Biochemist: The target is a DUF6916 domain-containing protein from Alphaproteobacteria.

Its sequence is: MTQEENEMKTIADLKHDDFSVLIGETFDIGPHQAKLAKVELGPETPDEFRQQFSLTFDCPEGFAGDHNTYALSHEKIGTHAVFMSKVMGSGNKPSLQIIFG

The starting nanobody is: QVQLVESGGGLVQAGGSLRLSCAASGSTFGIIAMGWYRQAPGKQRELVAAINIFGSTIYGDFVKGRFTISRGNAKNTVYLQMNSLSVEDTAVYYCAARKLNSGGDVNDYWGQGTQVTVSS

Structural biologist: All the structures and outcomes we discuss are computed rather than measured, so real binding may differ.

Biochemist: Numbering each chain sequentially, does N52I+F54N+G103L+G104W in the nanobody strengthen or weaken the modelled complex?

Structural biologist: In CDR2, Asn52 hydrogen-bonds to target Gln97 and touches Ile99, while binder Phe54 lies against target Glu40, Leu41, Gly42, Phe53, Ser54 and Ile99. Both CDR3 glycines graze the target. The mutant is predicted to weaken the complex greatly, and no reliable pose emerges. Losing the aromatic ring may matter, but the substitutions cannot be separated.

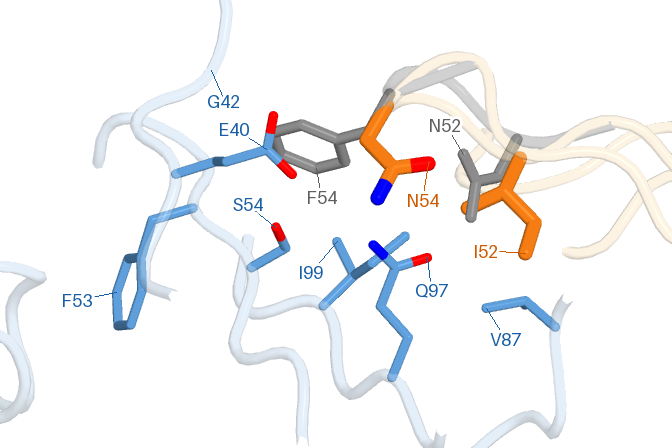
F54N and N52I are overlaid on the earlier pose near target Phe53, Gln97 and Ile99, with old side chains gray, new ones orange and target residues blue. Each close-up shows one of several predicted models, with close polar atoms joined by dashes; the discussion ignores those that don't recur across predictions.

Biochemist: How does F54N+T57N+Y59L+L100N change predicted affinity?

Structural biologist: Besides Phe54, this replaces Thr57, whose backbone pairs with target Met88, Tyr59, which touches that methionine, and Leu100, which meets target Phe100. Predicted affinity falls sharply. The binder cannot be placed with confidence, perhaps because small polar asparagines are poor replacements for two hydrophobic contacts.

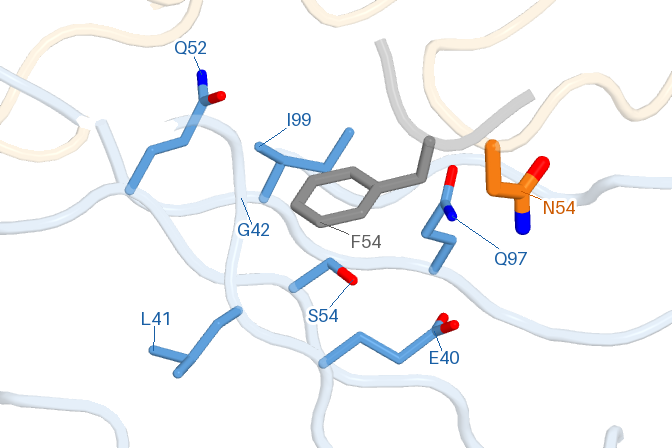
F54N is shown with target Glu40, Leu41, Gly42 and Ile99.

Biochemist: Is I53T+R98I worth synthesizing if I want tighter predicted binding?

Structural biologist: Binder Ile53 rests on target Gln52, and binder Arg98 on target Phe83. It is likely worth it: predicted binding improves, and this becomes the baseline. Thr53 hydrogen-bonds to Gln52, which binder Phe54 now also touches, and the new Ile98 keeps the Phe83 contact. A hydroxyl plausibly suits the amide, and a hydrocarbon the ring, though either substitution could supply the gain.

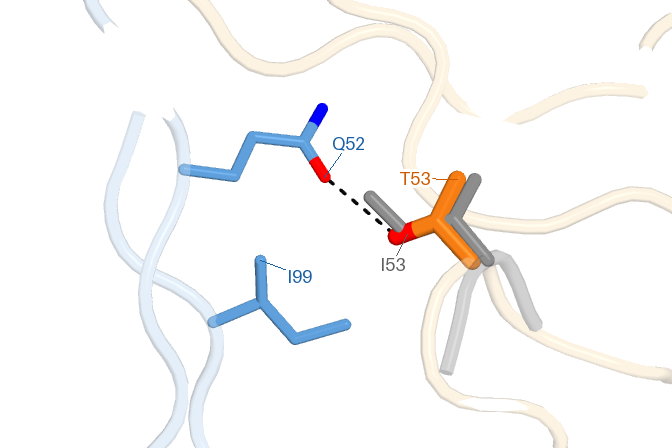
I53T is shown beside target Gln52 and Ile99.

Biochemist: Might F54M+L100Y be expected to bind more poorly?

Structural biologist: Binder Phe54 covers the patch around target Leu41, and binder Leu100 meets target Phe100 and Gly101. Yes, much poorer binding is expected. There is no dependable pose to inspect. Flexible methionine may be no substitute for a flat ring, but the tyrosine could also contribute.

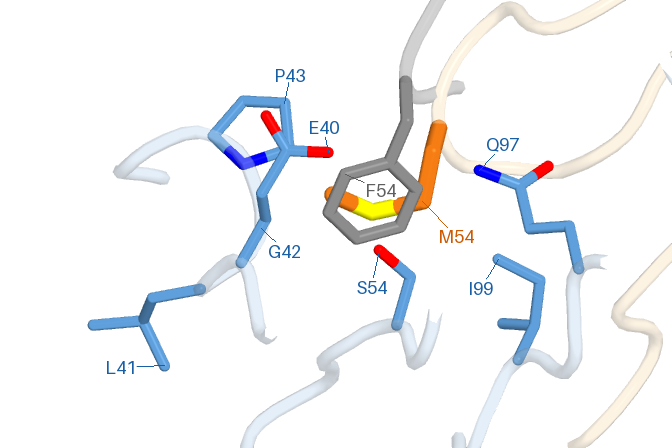
F54M is shown among target Glu40, Leu41, Pro43 and Ile99.

Biochemist: What is your best estimate for A33M+T57L+I58Y+V106Y: does it strengthen, weaken or preserve predicted binding?

Structural biologist: Binder Ala33 has no consistent contact, while Thr57, Ile58 and Val106 meet target Met88, His67 and Phe83, respectively. It strengthens binding, by this prediction, and all four substitutions carry forward. Met33 reaches target Phe83, Leu57 keeps the backbone bond, and Tyr58 touches target His67 and Lys86. Tyr106 lies against target Val82 and Phe83 and hydrogen-bonds to the Ile99 backbone. Framework Leu47 also reaches His67. The larger side chains may together cover the target's strands more fully.

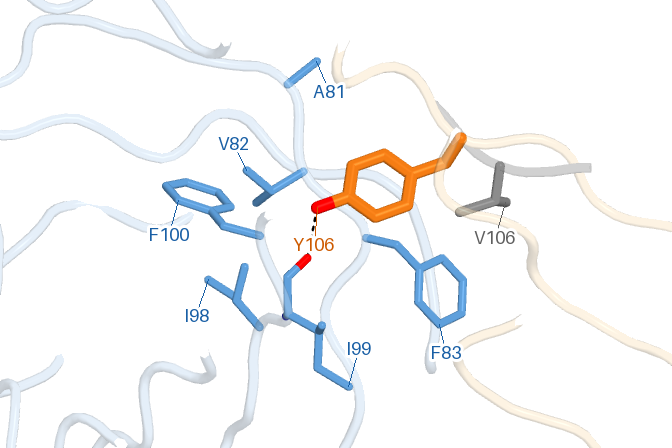
V106Y is shown with target Val82, Phe83 and Ile99.

Biochemist: Is F29N+I32F+F54Q+S102K a favourable change?

Structural biologist: Binder Phe29 touches target Thr45, Pro46 and Phe49, and binder Ile32 touches target Ile99. Phe54 occupies its usual patch, while Ser102 has no steady partner. No, the prediction is strongly unfavourable, without a trustworthy pose. Making two aromatic contact residues polar is a plausible cause.

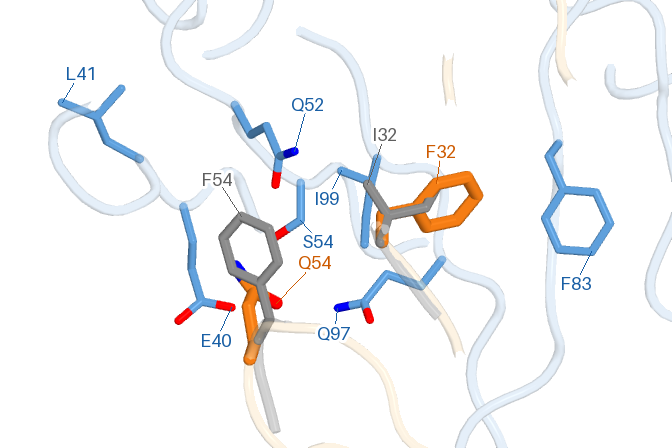
F54Q and I32F are overlaid on the earlier pose near target Leu41, Phe83 and Ile99.

Biochemist: Is Y58F+G103A predicted to strengthen or weaken the complex?

Structural biologist: Binder Tyr58 contacts target His67 and Lys86, and binder Gly103 brushes target Ile11. The modelled complex is far weaker. Phe58 sits against target Ser85 and Val87 instead, binder Leu57 loses its backbone bond to Met88, and Ala103 only grazes target Ile11 and Ala12. The tyrosine hydroxyl may help position this stretch of CDR2, although the alanine could also restrict CDR3.

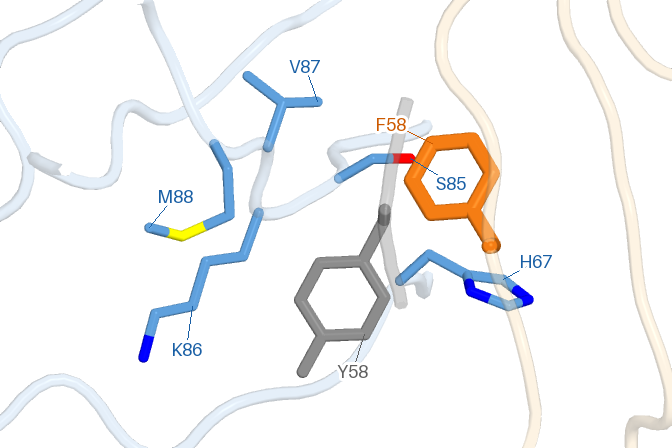
Y58F is shown with target His67, Ser85, Lys86, Val87 and Met88.

Biochemist: How does T53I+Y106E change computed affinity?

Structural biologist: Binder Thr53 bonds to target Gln52, and binder Tyr106 engages target Val82, Phe83 and Ile99. Affinity is predicted to drop steeply. Ile53 touches Gln52 and Ile99 without a hydrogen bond, binder Phe54 loses Gln52, and Glu106 finds no stable contact. A carboxylate probably suits the tyrosine's hydrophobic site poorly.

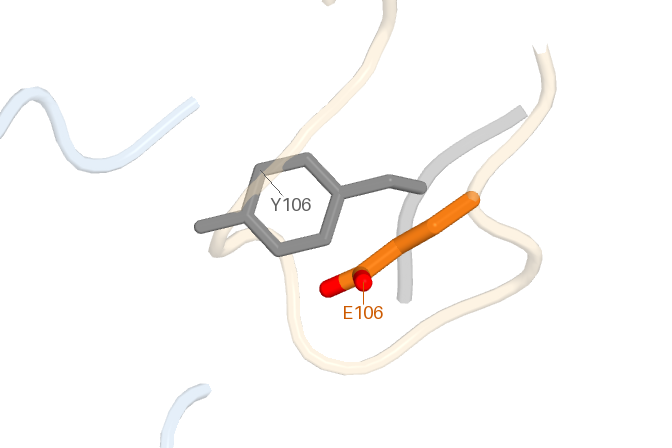
Y106E is shown with the old binder overlaid on the new pose and no target residue close enough to draw.

Biochemist: Is M33F+G104R worth making for tighter predicted binding?

Structural biologist: Binder Met33 rests on target Phe83, and binder Gly104 skims target Ile11. Probably not; predicted binding is about the same, so the baseline stays. Phe33 touches target Phe83 and Ser85, and Arg104 reaches target Ala12. Both sites seem to accept bulk, but added contacts need not bring a gain.

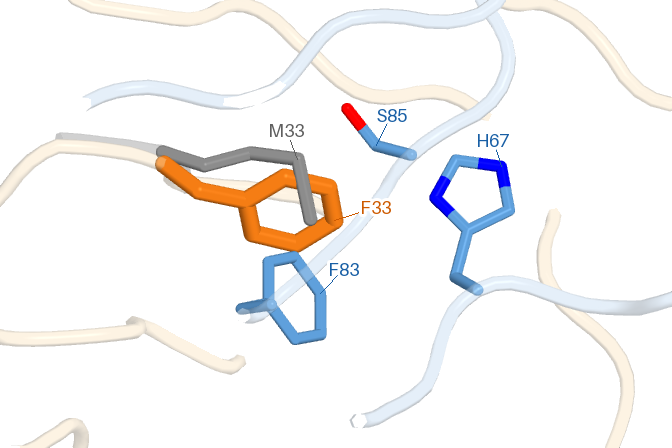
M33F is shown beside target His67, Phe83 and Ser85.

Biochemist: Is L100F+D108S expected to bind more poorly?

Structural biologist: Binder Leu100 contacts target Phe100 and Gly101, while binder Asp108 makes no lasting contact. No; it is predicted to bind better and becomes the baseline. The binder's new Phe100 keeps both contacts and adds target Ile11, and the backbone of binder Ile31 gains a hydrogen bond to target Gln52. The ring may bridge the hydrophobic residues better. Ser108 has no steady partner, but could help indirectly.

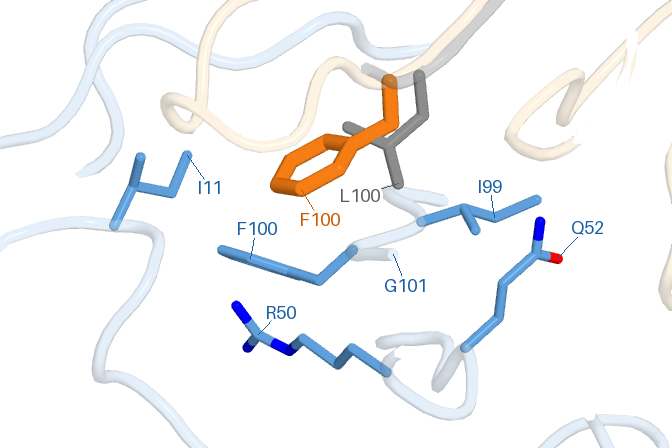
L100F is shown with target Ile11, Phe100 and Gly101.

Biochemist: By your estimate, does F54Q+I98V strengthen, weaken or preserve modelled binding?

Structural biologist: Binder Phe54 spans its broad patch, and binder Ile98 leans on target Phe83. It weakens predicted binding greatly, leaving no well-defined pose. Valine trims only one carbon, so I suspect the lost ring more, though this mutant does not isolate it.

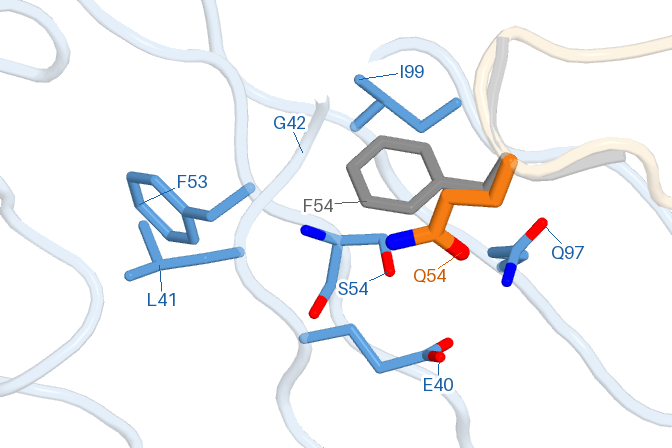
F54Q is overlaid on the earlier pose among target Glu40, Leu41, Phe53 and Ile99.

Biochemist: Is F29I+G30V+I32V+Y106W expected to be favourable for binding?

Structural biologist: In CDR1, Phe29 touches target Phe49, Gly30 grazes target Gln52, and Ile32 meets target Ile99. Binder Tyr106 bonds to the Ile99 backbone beside target Val82 and Phe83. No, it is predicted to be unfavourable. Ile29 and Val30 both touch Phe49, but Val32 hardly reaches Ile99. Trp106 keeps Phe83 and bonds to target Thr69 instead. Binder Ile31 loses its Gln52 bond, and binder Phe100 loses target Ile11. The new contacts apparently fail to repay those losses.

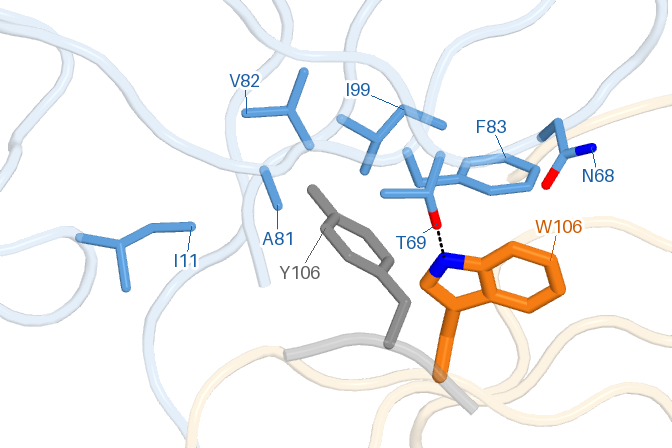
Y106W is shown with target Asn68, Thr69, Phe83 and Ile99.

Biochemist: Does M33Q+N52I strengthen or weaken the modelled complex?

Structural biologist: Binder Met33 touches target Phe83, while binder Asn52 bonds to target Gln97 and contacts Ile99. The predicted complex weakens greatly. Gln33 bonds to target Ser85, and Ile52 touches target Val87 and Ile99, but its side chain cannot hydrogen-bond to Gln97. Binder Ile31 and Thr53 also lose their bonds to target Gln52. Disrupting this polar network is a likely cause.

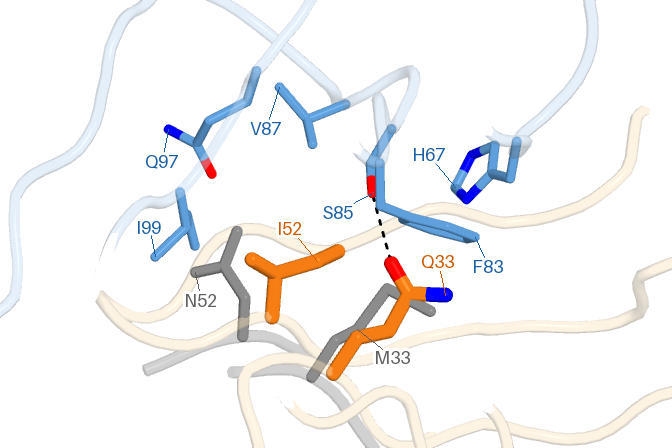
N52I and M33Q are shown with target Phe83, Ser85, Val87 and Gln97.

Biochemist: What does I32N+M33N+F100L+G104W do to predicted affinity?

Structural biologist: Binder Ile32 and Met33 cover target Ile99 and Phe83. Binder Phe100 meets target Ile11, Phe100 and Gly101, and binder Gly104 brushes Ile11. Expected affinity is far lower. Asn32 still touches Ile99, but Asn33 leaves Phe83, Leu100 lacks the Ile11 contact, and binder Ile31 loses its hydrogen bond. Trp104 nestles against target Ile11, Val82, Ile98 and Phe100, and new hydrogen bonds form nearby. Placing polar amides over hydrophobic surface may outweigh those gains.

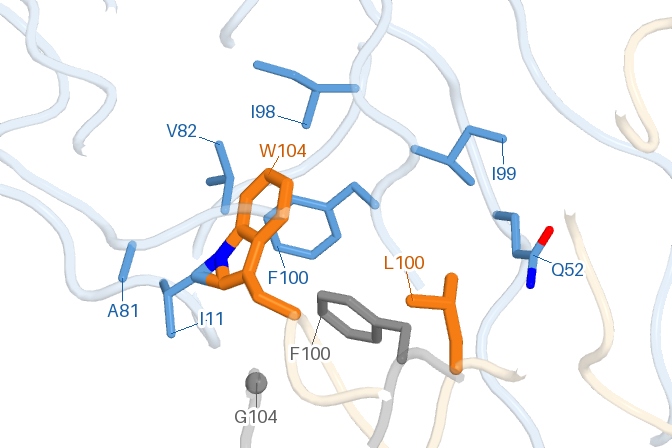
F100L and G104W are shown with target Ile11, Val82, Ile99 and Phe100.

Biochemist: If my goal is tighter predicted binding, is M33S+T53N+L57I+I98L worth synthesizing?

Structural biologist: Binder Met33 and Ile98 touch target Phe83, while Thr53 and Leu57 bond to target Gln52 and Met88. Probably not; computed binding looks unchanged, and the baseline stands. Ser33 loses contact, but Asn53, Ile57 and Leu98 keep their predecessors' partners, and binder Tyr58 adds target Val87. Preserving the kind of interaction seems sufficient here, and the Met33 contact looks dispensable.

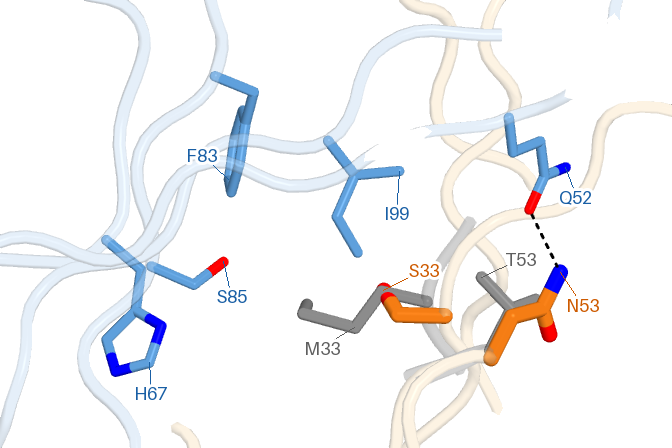
T53N and M33S are shown with target Gln52, Phe83 and Ser85.

Biochemist: Might F54Y+Y58P+S102T+Y106F be expected to bind more poorly?

Structural biologist: Binder Phe54 covers the patch around target Leu41, Tyr58 meets target His67 and Lys86, Ser102 grazes target Ala12, and Tyr106 bonds to target Ile99. Yes, far poorer binding is expected, and no convincing pose remains. Proline may distort the backbone, Phe106 lacks the bonding hydroxyl, and the extra hydroxyl on Tyr54 may not fit.

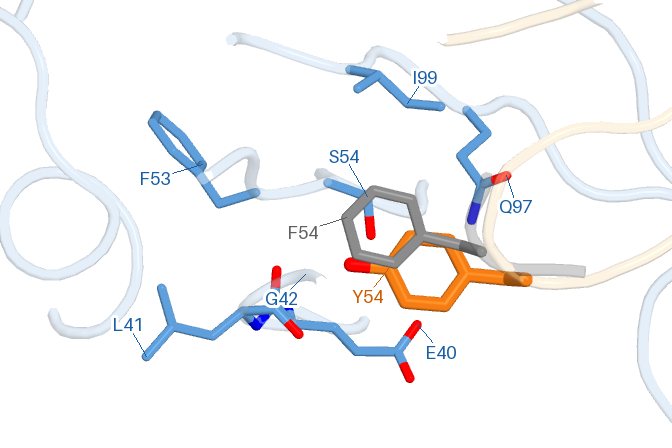
F54Y is overlaid on the earlier pose near target Glu40, Gly42, Phe53 and Ser54.

Biochemist: Does I98K+Y106V strengthen, weaken or preserve predicted binding, at your best estimate?

Structural biologist: Both original residues touch target Phe83, and Tyr106 also engages target Val82 and Ile99. It weakens binding greatly, by this prediction. Lys98 and Val106 still reach Phe83, but the tyrosine's other contacts vanish, and binder Phe100 loses target Ile11. Reduced coverage and a charge beside hydrophobic surface could both contribute.

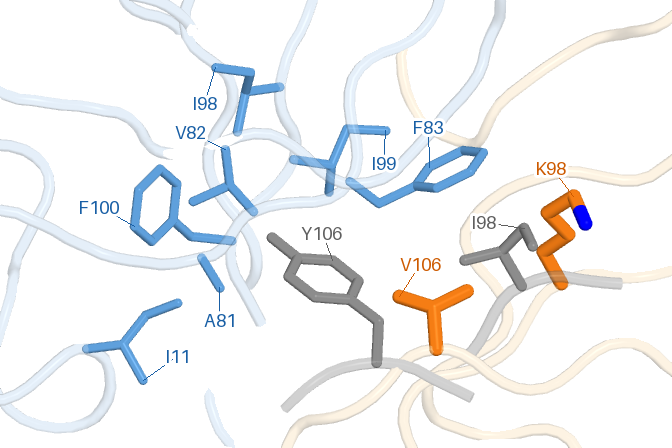
Y106V and I98K are shown with target Ile11, Val82, Phe83 and Ile99.

Biochemist: Could you say whether T53I+I98K+F100L+Y106V is favourable?

Structural biologist: Alongside those same two residues on target Phe83, this replaces binder Thr53, bonded to target Gln52, and binder Phe100, against target Ile11, Phe100 and Gly101. No, predicted binding is worse than the baseline's. Lys98 and Val106 keep Phe83, Leu100 misses Ile11, and Ile53 touches Gln52 and Ile99, with both hydrogen bonds to Gln52 gone. Those losses probably matter, but the contacts do not explain why the decline is smaller than with I98K+Y106V alone.

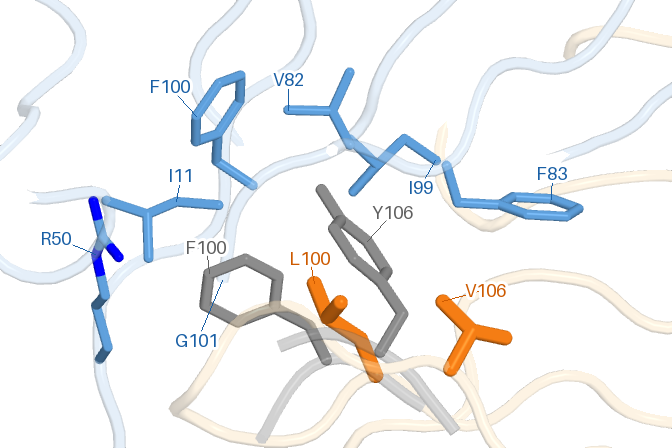
F100L and Y106V are shown with target Ile11, Phe83, Phe100 and Gly101.

Biochemist: Which design comes out best overall?

Structural biologist: The one carrying A33M+I53T+T57L+I58Y+R98I+L100F+V106Y+D108S. It is predicted to bind far better than the starting nanobody, with moderate confidence in the modelled interface.

Its sequence is: QVQLVESGGGLVQAGGSLRLSCAASGSTFGIIMMGWYRQAPGKQRELVAAINTFGSLYYGDFVKGRFTISRGNAKNTVYLQMNSLSVEDTAVYYCAAIKFNSGGDYNSYWGQGTQVTVSS

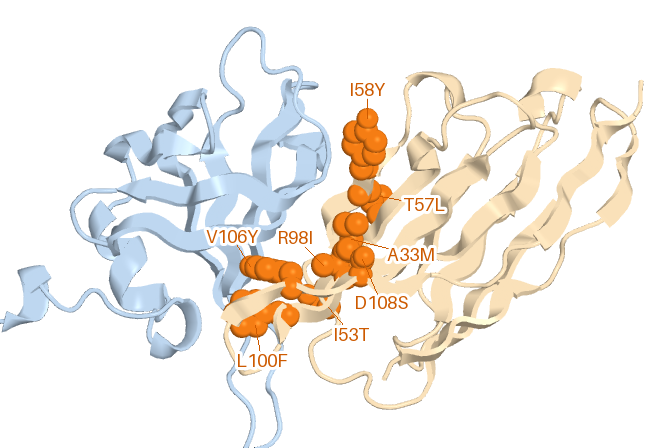
The final complex is shown with the target pale blue, the binder pale orange and side chains that differ from the start as orange spheres.

Biochemist: What does this target want from a binder?

Structural biologist: The predictions favour aromatic side chains at four binder positions: Phe54 on the patch around target Leu41, Phe53 and Ile99; Tyr58 against target His67 and Lys86; Phe100 between target Ile11 and Phe100; and Tyr106 over target Val82 and Phe83, bonding to the Ile99 backbone. Aliphatic residues at binder positions 32 and 98 add cover over target Ile99 and Phe83.

They also favour small polar partners for the target's glutamines: binder Asn52 for Gln97, and threonine or asparagine at binder position 53 for Gln52. Position 57 bonds to target Met88 through its backbone and accepts several side chains, and position 33 is fairly tolerant too.

They argue most consistently against replacing Phe54, although it never changes alone. They also disfavour mutants that remove either of those tyrosines, put charged or polar groups on the hydrophobic patches, or give up the hydrogen bonds to the glutamines, even when new contacts form elsewhere.